# Editing a minibinder against a Pseudonocardia dehydratase

The target was a dehydratase from Pseudonocardia.

Target sequence: MSGPLRVSGAADLEAAAGKTLGPSPWQTVGPARAEAFAAATGGRTSTGEVAQFLTLSLVPRLLNRVRTVENVRMGVNYGVDGVRFPAAVRVGARVRGRARIVEVKRLPGDAVQVVTRVTVDFEHSAEPACVADLVVRYYFDVEAPSSHAPS

Starting binder sequence: MKKKRKKLLLQLAIALILLMNDDDDIEVIEKLHKKYEKGEIEITEEDEEDGGTVIKVVLKTSNGIIKAKAKFKKDELTEVKSKIKDIIKS

Predicted structure:
Amino acid sequence: MSGPLRVSGAADLEAAAGKTLGPSPWQTVGPARAEAFAAATGGRTSTGEVAQFLTLSLVPRLLNRVRTVENVRMGVNYGVDGVRFPAAVRVGARVRGRARIVEVKRLPGDAVQVVTRVTVDFEHSAEPACVADLVVRYYFDVEAPSSHAPS
Amino acid sequence: MKKKRKKLLLQLAIALILLMNDDDDIEVIEKLHKKYEKGEIEITEEDEEDGGTVIKVVLKTSNGIIKAKAKFKKDELTEVKSKIKDIIKS
């Protein structure tokens, strides 16, 4: 990929729907982060596996590596749906994200709600570590410059 | 609350907070654990008529309220939904 897809405004998001984005560059899930998450949640690090919910927490970061939303006042990670964990990731493995915009909905107040299915892959596995539909609301600046059409 | 379920709920709470902030910093994870130890993460549990159990997590942060809901059947996670509000204004 020649870099993340750049989108600006609701129309760009709508036009990008259905497109496959990514994969992102590889990144490592290191032992220090896996151990911190396990310790904070009462888990153990002896399994050598990354906790499933830690892989979920990577979803927005990986999405941002395959798609950049420009000229936005604010983006809010509103929620997740459809969360699945098909395969376990070993500590130290590399992961990367791929994504597909599955829904774009314009809402009142100049908000645009985007649902993006993010797949977290890891090396040496045919199955992903995590699949989730990330729901983000983007608040763009006020109206585009006015235009007038002949009547 | 059962020990296995408590671990899953805390994992869910921390993961959702990290997800909201686009943050995977080890310091943030450690700060969230301290908040849990101080009782600053509200966890409620309700049994449902279909035999499942719904767990609700509420965390108040300086930047907003994070709410999450997970459903368990037979001690297995069957559903995760979240509603994350990034900004609180009076």
């Amino acid at each position: 990929m020649s870099g993340p897809l750049r989108v600006s405004g609701a129309a760009d998001l709508e036009a990008a729907a259905g497109k496959t984005l990514g994969p992102s560059p590889w990144q490592t899930v290191g032992p220090a982060r896996a151990e911190a998450f396990a310790a904070a949640t009462g888990g153990r690090t002896s399994t050598g596996e990354v906790a499933q919910f830690l892989t979920l927490s990577l979803v927005p970061r990986l999405l941002n590596r395959v798609r950049t939303v420009e000229n936005v006042r604010m983006g809010v990670n509103y929620g997740v749906d459809g969360v699945r964990f098909p395969a376990a990731v070993r500590v130290g493995a590399r992961v990367r994200g791929r994504a597909r915009i599955v829904e774009v909905k314009r809402l009142p107040g100049d908000a645009v709600q985007v649902v993006t299915r993010v797949t977290v892959d890891f090396e040496h596995s045919a199955e992903p570590a995590c699949v989730a539909d990330l729901v983000v609301r983007y608040y763009f600046d006020v109206e585009a410059p006015s235009s007038h059409a002949p009547s | 609350m059962k020990k296995k379920r408590k671990k899953l709920l805390l994992q869910l709470a921390i993961a959702l907070i990290l997800l909201m902030n686009d943050d995977d910093d080890i310091e943030v994870i450690e700060k969230l654990h301290k908040k849990y130890e101080k009782g600053e993460i509200e966890i409620t549990e309700e049994d449902e008529e279909d035999g499942g159990t719904v767990i609700k997590v509420v965390l108040k942060t300086s930047n907003g309220i994070i709410k999450a809901k997970a459903k368990f059947k037979k001690d297995e996670l069957t559903e995760v939904k979240s509603k994350i509000k990034d900004i609180i204004k009076s």

Every structure and outcome described here was computed, and none was measured.

## Mutant 1: Gln11Asn, Leu12Phe and Asp24Glu

The binder received asparagine in place of Gln11, phenylalanine in place of Leu12 and glutamate in place of Asp24. In its first helix, Gln11 had touched target Phe37, Thr41 and Phe53, and Leu12 also met Phe53. Asp24, in a loop, had formed salt bridges with target Arg33 and Arg61.

The mutant scored below the starting design and was dropped. Asn11 added a hydrogen bond to target Thr41 and Glu24 kept the salt bridges, but binder Asp22 lost its hydrogen bond to target Asn64. The contacts offered no clear culprit.

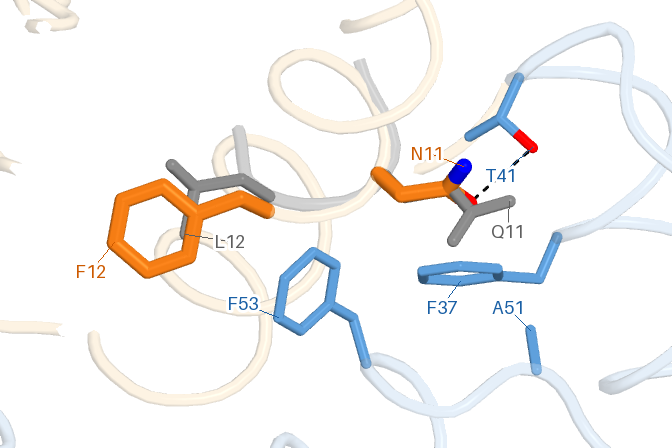
Gln11Asn and Leu12Phe, with old side chains in gray, new ones in orange, and target Phe37, Thr41, Ala51 and Phe53 in blue. The close-ups each come from a single predicted structure, whose polar contacts are dashed; the text follows the consensus of the predictions, so the two can differ.

## Mutant 2: Lys71Arg

Arginine went in place of Lys71, a residue of the binder's third strand with no lasting target contact.

Predicted binding was essentially unchanged, and lysine stayed. Arginine also failed to engage the target, which probably explained the indifference.

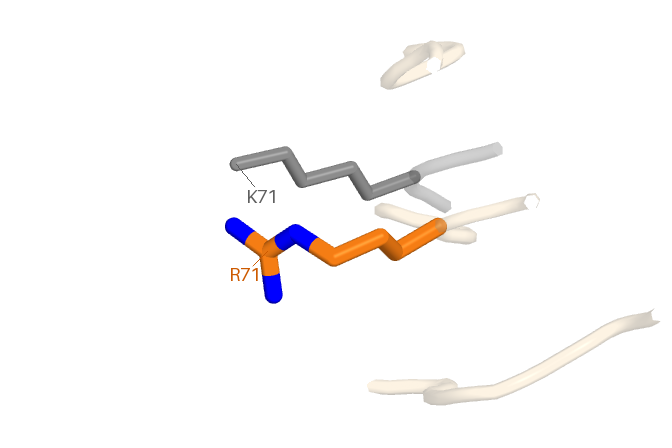
Lys71Arg, with no target residue near enough to show.

## Mutant 3: Asp24Pro

Proline in place of Asp24 changed the binder's partner for target Arg33 and Arg61.

This edit was predicted to weaken binding and was not kept. Pro24 retained a backbone hydrogen bond to Arg33 but could form no salt bridges. Binder Asp23 paired with Arg61 instead, apparently without making up for the missing charge.

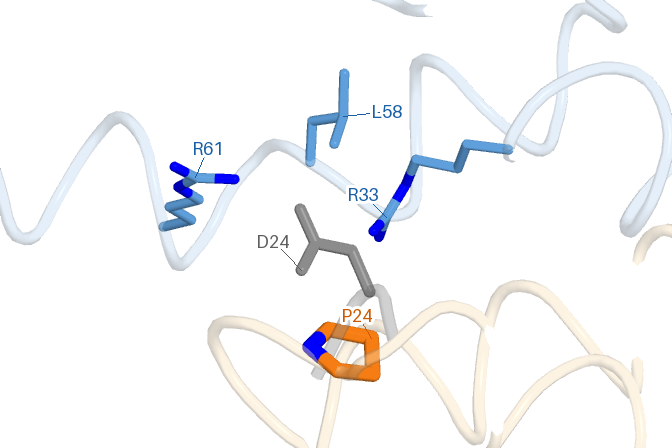
Asp24Pro beside target Arg33, Leu58 and Arg61.

## Mutant 4: Ala15Met and Val80Ile

This mutant carried methionine in place of Ala15 and isoleucine in place of Val80, in the binder's first and third helices. Both originals had rested against target Phe53.

It was a poorer predicted binder, so the starting design remained the current lead. Met15 additionally reached target Leu56 and Ile80 reached target Phe85, but the binder shifted and its Ile84 lost a backbone hydrogen bond with target Tyr78. The added bulk may have pushed it out of register.

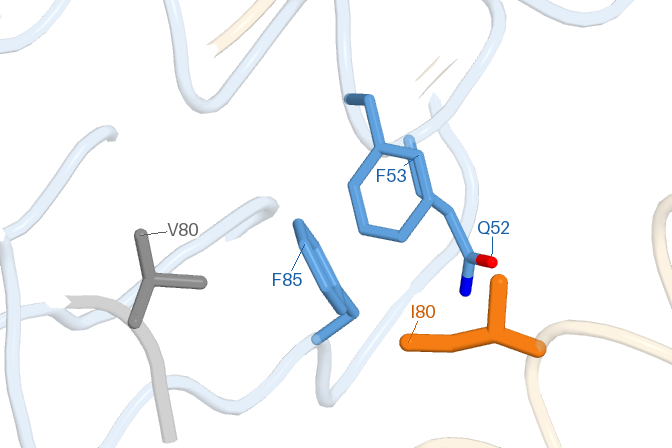
Val80Ile near target Gln52, Phe53 and Phe85, with the old binder overlaid on the new pose.

## Mutant 5: Leu19Thr and Ile29Lys

Next came threonine in place of Leu19 and lysine in place of Ile29. Leu19, in the binder's first helix, had nestled among target Leu56, Pro60, Val80 and Leu134, while Ile29, in the second, touched target Phe37.

The pair scored far below the current lead and was discarded. No reliable bound arrangement emerged. A charge beside the aromatic Phe37 was a plausible cost, though neither edit was tested alone.

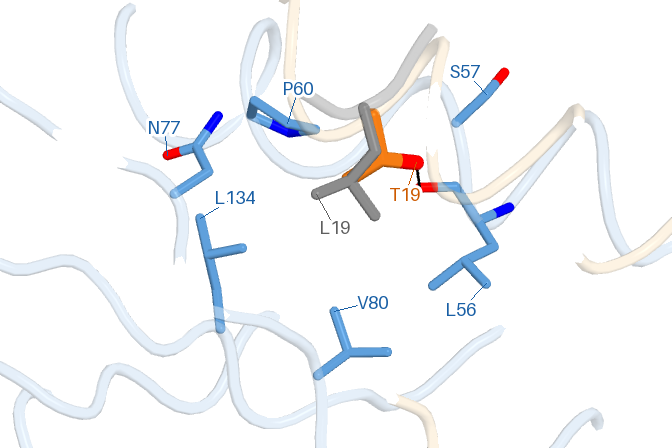
Leu19Thr among target Leu56, Pro60, Val80 and Leu134.

## Mutant 6: Ser82Glu and Asp86Leu

The binder's third helix took glutamate in place of Ser82 and leucine in place of Asp86. Ser82 had hydrogen-bonded to the backbone of target Val80, and Asp86 had grazed target Val76.

Predicted binding weakened, and neither edit was retained. Neither new residue held a target contact, and the backbone bond between binder Ile84 and target Tyr78 disappeared. Fewer hydrogen bonds along this target strand probably contributed.

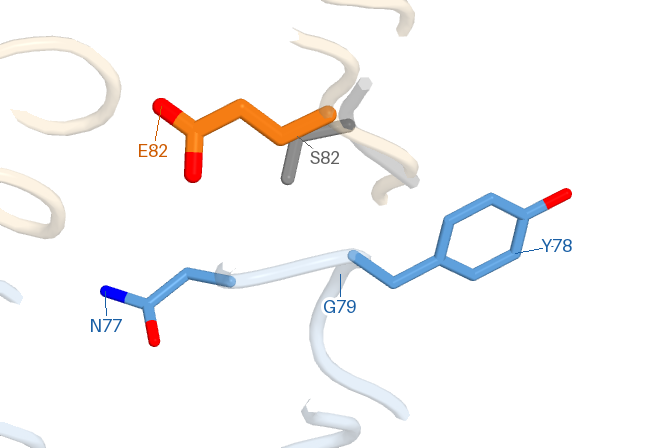
Ser82Glu near target Asn77, Tyr78 and Gly79, with the old binder superimposed on the new pose.

## Mutant 7: Ala15Ser, Met20Leu and Asp86Phe

Here the binder had serine in place of Ala15, leucine in place of Met20 and phenylalanine in place of Asp86. Ala15 had contacted target Phe53, while the others only brushed target Asn77 and Val76, respectively.

A much poorer predicted binder resulted, and it was set aside. The complex could not be modelled with confidence. Serine's hydroxyl may have suited Phe53 badly, but any of the edits could have been responsible.

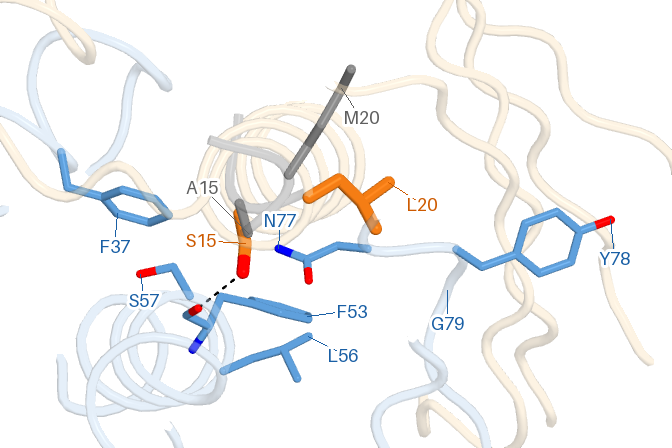
Ala15Ser and Met20Leu with target Phe37, Phe53, Asn77 and Tyr78.

## Mutant 8: Leu12Ile, Met20Arg and Ile88Leu

The edits were isoleucine in place of Leu12, arginine in place of Met20 and leucine in place of Ile88. Leu12 had leaned on target Phe53, Met20 had skimmed target Asn77, and Ile88 had no consistent partner.

Together they were predicted to strengthen binding, and this mutant became the current lead. Ile12 still met Phe53, and Arg20 lay against target Tyr78. The binder shifted, giving up some loop contacts, while its Lys69 and Lys71 formed backbone hydrogen bonds with target Val80. This strand pairing may have driven the gain, along with arginine's ability to stack on aromatic rings.

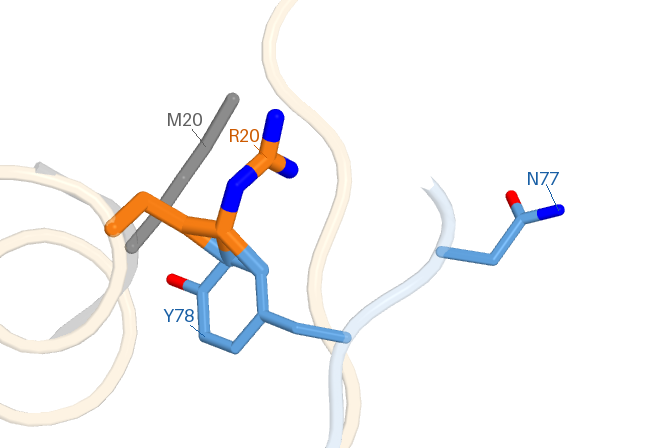
Met20Arg beside target Asn77 and Tyr78.

## Mutant 9: Lys69Arg

Arginine was tried in place of Lys69, in the binder's third strand, whose backbone had paired with target Val80.

The mutant scored above the current lead and replaced it. Arg69 kept that pairing, extended it to target Tyr78, hydrogen-bonded through its side chain to the backbone of target Val80, and formed a salt bridge with target Asp81. Since lysine is also positive, arginine's reach and broader hydrogen-bonding tip likely made the difference.

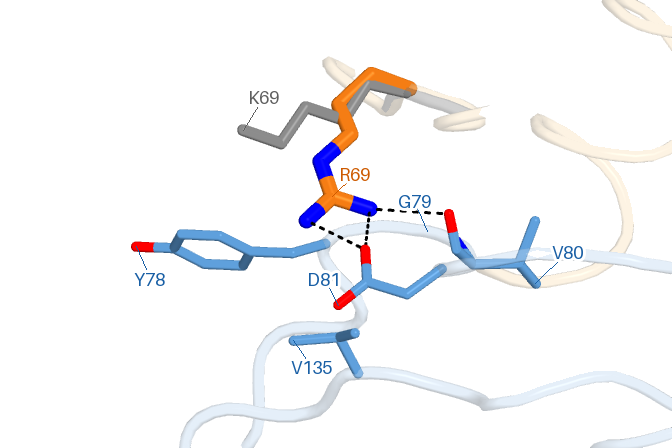
Lys69Arg alongside target Tyr78, Gly79, Val80 and Asp81.

## Mutant 10: Leu19Gly and Asn21Phe

The binder took glycine in place of Leu19 and phenylalanine in place of Asn21. Leu19 had been touching target Leu56, Ser57 and Pro60, whereas Asn21, in the following loop, had no stable contact.

This was a better predicted binder, and both edits were carried forward. The new residues made only glancing contacts, but binder Leu16 settled against target Tyr78 and Val80, with a backbone hydrogen bond to Tyr78. Removing the side chain at 19 perhaps made room for that fit, although a contribution from Phe21 could not be excluded.

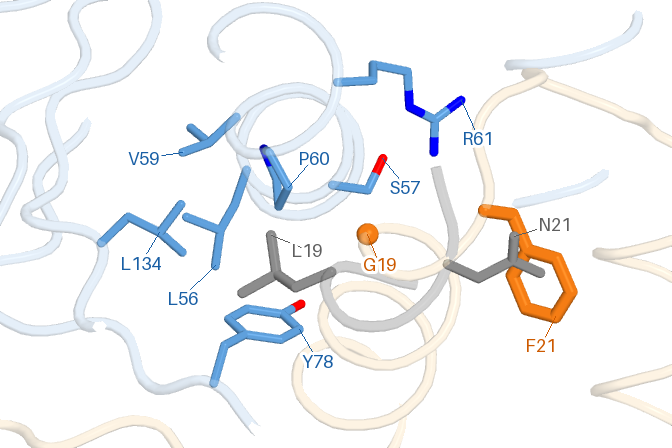
Leu19Gly and Asn21Phe near target Leu56, Ser57, Pro60, Arg61 and Tyr78.

## Mutant 11: Asp24Pro and Ile87Glu

Proline in place of Asp24 returned, now with glutamate in place of Ile87. Asp24 had still bridged target Arg33 and Arg61, and Ile87, in the binder's third helix, had touched target Ala51.

The combination was predicted to weaken binding greatly and was rejected. Position 24 lost its salt bridges, Glu87 left Ala51, and the binder moved, pulling its Leu16 off target Tyr78 and Val80. Proline had already hurt alone, so it probably bore part of the blame.

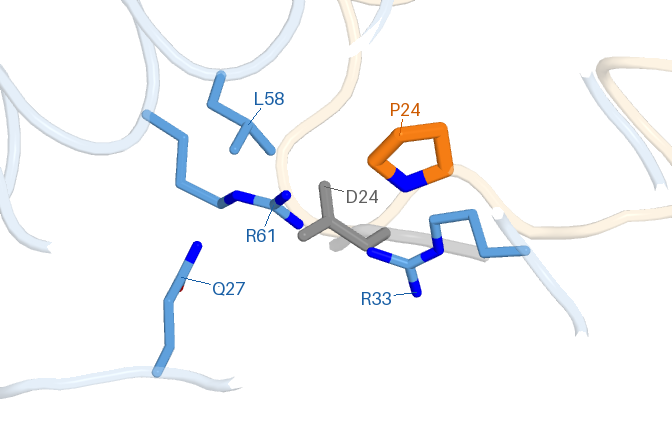
Asp24Pro with target Gln27, Arg33, Leu58 and Arg61.

## Mutant 12: Leu10Lys, Gly19Ile and Val80Ser

This mutant had lysine in place of Leu10, isoleucine in place of Gly19 and serine in place of binder Val80. Leu10 had contacted target Thr41, Gly19 had sat lightly near target Pro60, and the valine had met target Phe53 and Phe85.

It scored far below the current lead, which stood. Lys10 still reached Thr41 and Ile19 recovered the former leucine's contacts, but Ser80 lost both aromatic rings. The binder shifted and its Leu16 left target Tyr78. Lost hydrophobic contact at 80 and renewed bulk at 19 were both plausible causes.

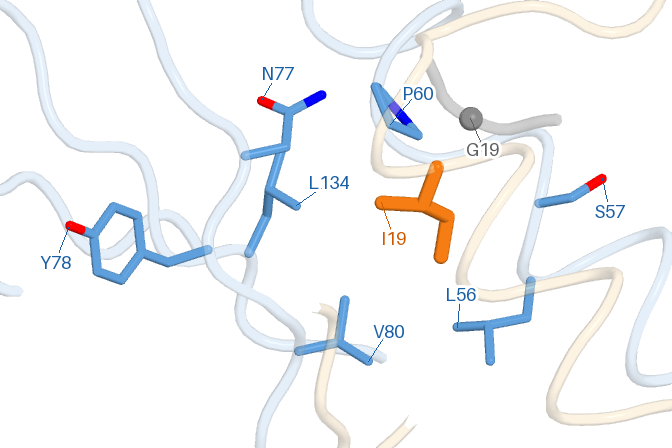
Gly19Ile among target Leu56, Ser57, Pro60 and Tyr78.

## Mutant 13: Leu10Val and Asp86Leu

Valine in place of Leu10 was paired with leucine in place of Asp86. Leu10 had lain against target Thr41, and Asp86 had only just reached target Arg44.

Predicted binding fell sharply, and both edits were abandoned. Without a dependable model of the complex, the cause stayed unclear. Every mutant with a hydrophobic residue at binder position 86 had fared worse, though always with other edits present.

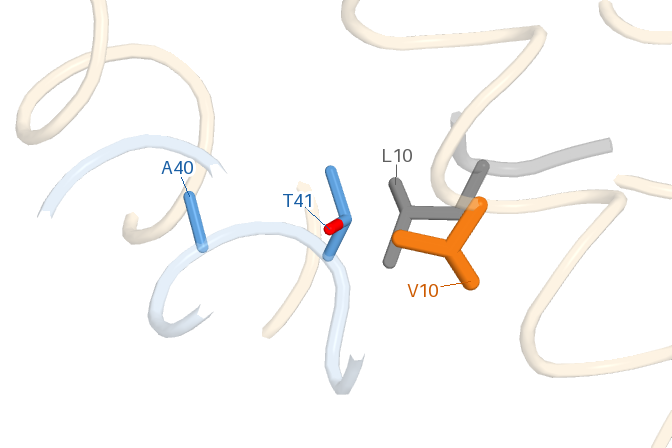
Leu10Val next to target Ala40 and Thr41.

## Mutant 14: Leu18Val and Asp24Tyr

The binder was given valine in place of Leu18 and tyrosine in place of Asp24. Leu18, in the first helix, had touched target Phe37 and Ser57, while Asp24 paired with target Arg33 and Arg61.

The result was a poorer predicted binder and went no further. Tyr24 contacted target Arg33, Ser57 and Leu58 but offered no charge, Val18 scarcely reached Ser57, and binder Leu16 lost target Tyr78. Tyrosine's new contacts apparently could not offset these losses.

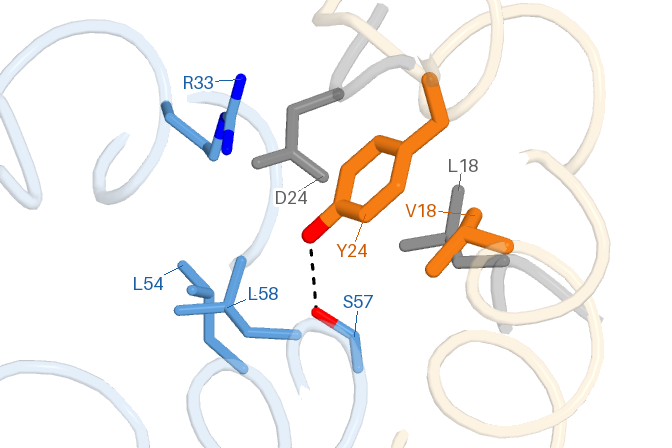
Asp24Tyr and Leu18Val near target Arg33, Ser57 and Leu58, with the old binder overlaid on the new pose.

## Mutant 15: Ala70Gly and Lys71Arg

The binder's third strand received glycine in place of Ala70 and arginine in place of Lys71. Ala70 had grazed target Val80, and Lys71 had paired with that residue's backbone.

These edits were predicted to weaken binding and were left out. Arg71 gained a salt bridge with target Asp81, yet binder Leu16 and Leu18 lost target Tyr78 and Phe37, respectively. Flexible glycine may have loosened the strand. Arginine alone had been neutral, but before the binder shifted, so that comparison was only suggestive.

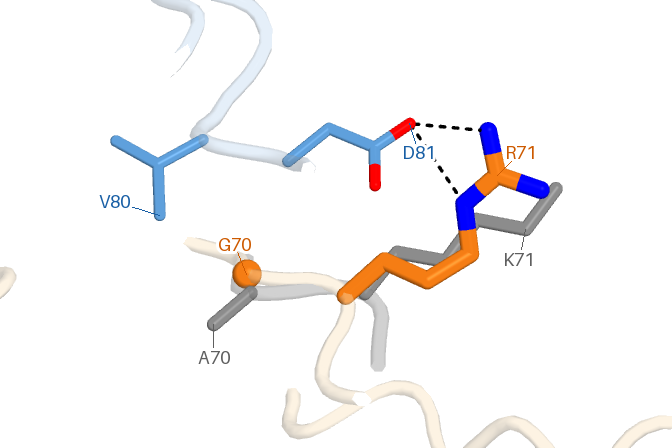
Lys71Arg and Ala70Gly beside target Val80 and Asp81.

## Mutant 16: His33Arg

Arginine went in place of His33, in the binder's second helix. The histidine had rested on target Ala40 and hydrogen-bonded to its backbone.

The mutant scored about level with the current lead, and histidine stayed. Arginine reproduced both interactions, suggesting that either hydrogen-bond donor could serve.

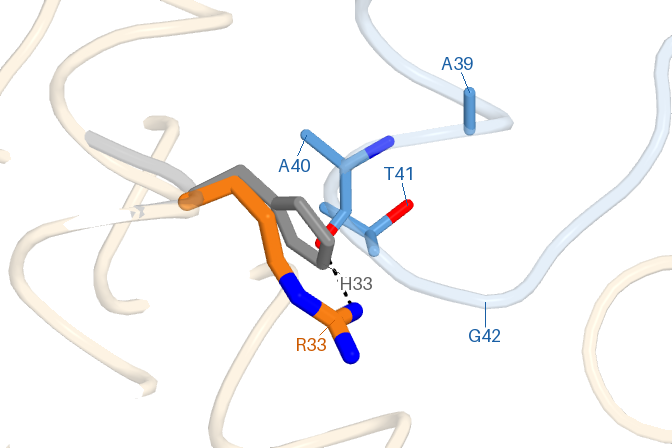
His33Arg near target Ala39, Ala40, Thr41 and Gly42.

## The final design and what the predictions favored

Mutant 10 was the best design, and a far better predicted binder than the start. It carried Ile12, Gly19, Arg20, Phe21, Arg69 and Leu88.

Final binder sequence: MKKKRKKLLLQIAIALILGRFDDDDIEVIEKLHKKYEKGEIEITEEDEEDGGTVIKVVLKTSNGIIKARAKFKKDELTEVKSKIKDILKS

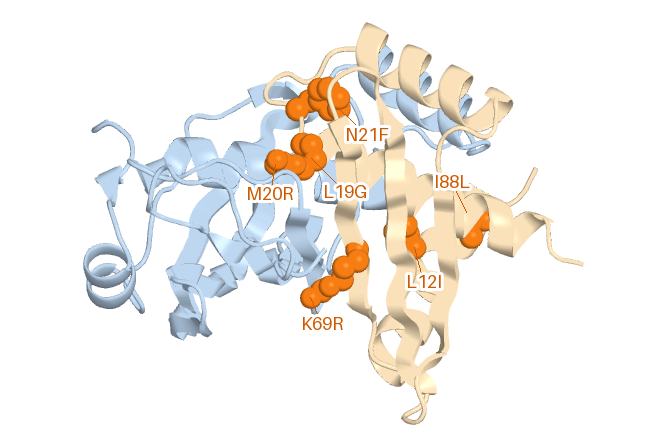
The final complex, with the target in pale blue, the binder in pale orange and side chains that differ from the start as orange spheres.

The predictions favored hydrophobic cover for the target's aromatic rings. Binder Ile14, Leu18 and Ile29 met target Phe37, while binder Leu8, Ile12, Ala15, Val80 and Ile84 surrounded target Phe53. Compact nonpolar residues seemed best at binder positions 15 and 80, where larger or polar replacements appeared only in lower-scoring combinations.

They also favored backbone pairing with the target strand from Tyr78 to Asp81. Arginine at binder position 69, reaching Asp81, was the only edit to help on its own. Binder Leu16 and Arg20 lay against Tyr78, with glycine at 19 possibly leaving the necessary room.

Elsewhere, the models preferred aspartate at binder position 24, facing target Arg33 and Arg61, and accepted histidine or arginine at 33. The clearest thing to avoid was proline at 24. Combined edits also cautioned against replacing binder Leu10, a charge at 29, glycine at 70 and hydrophobic residues at 86.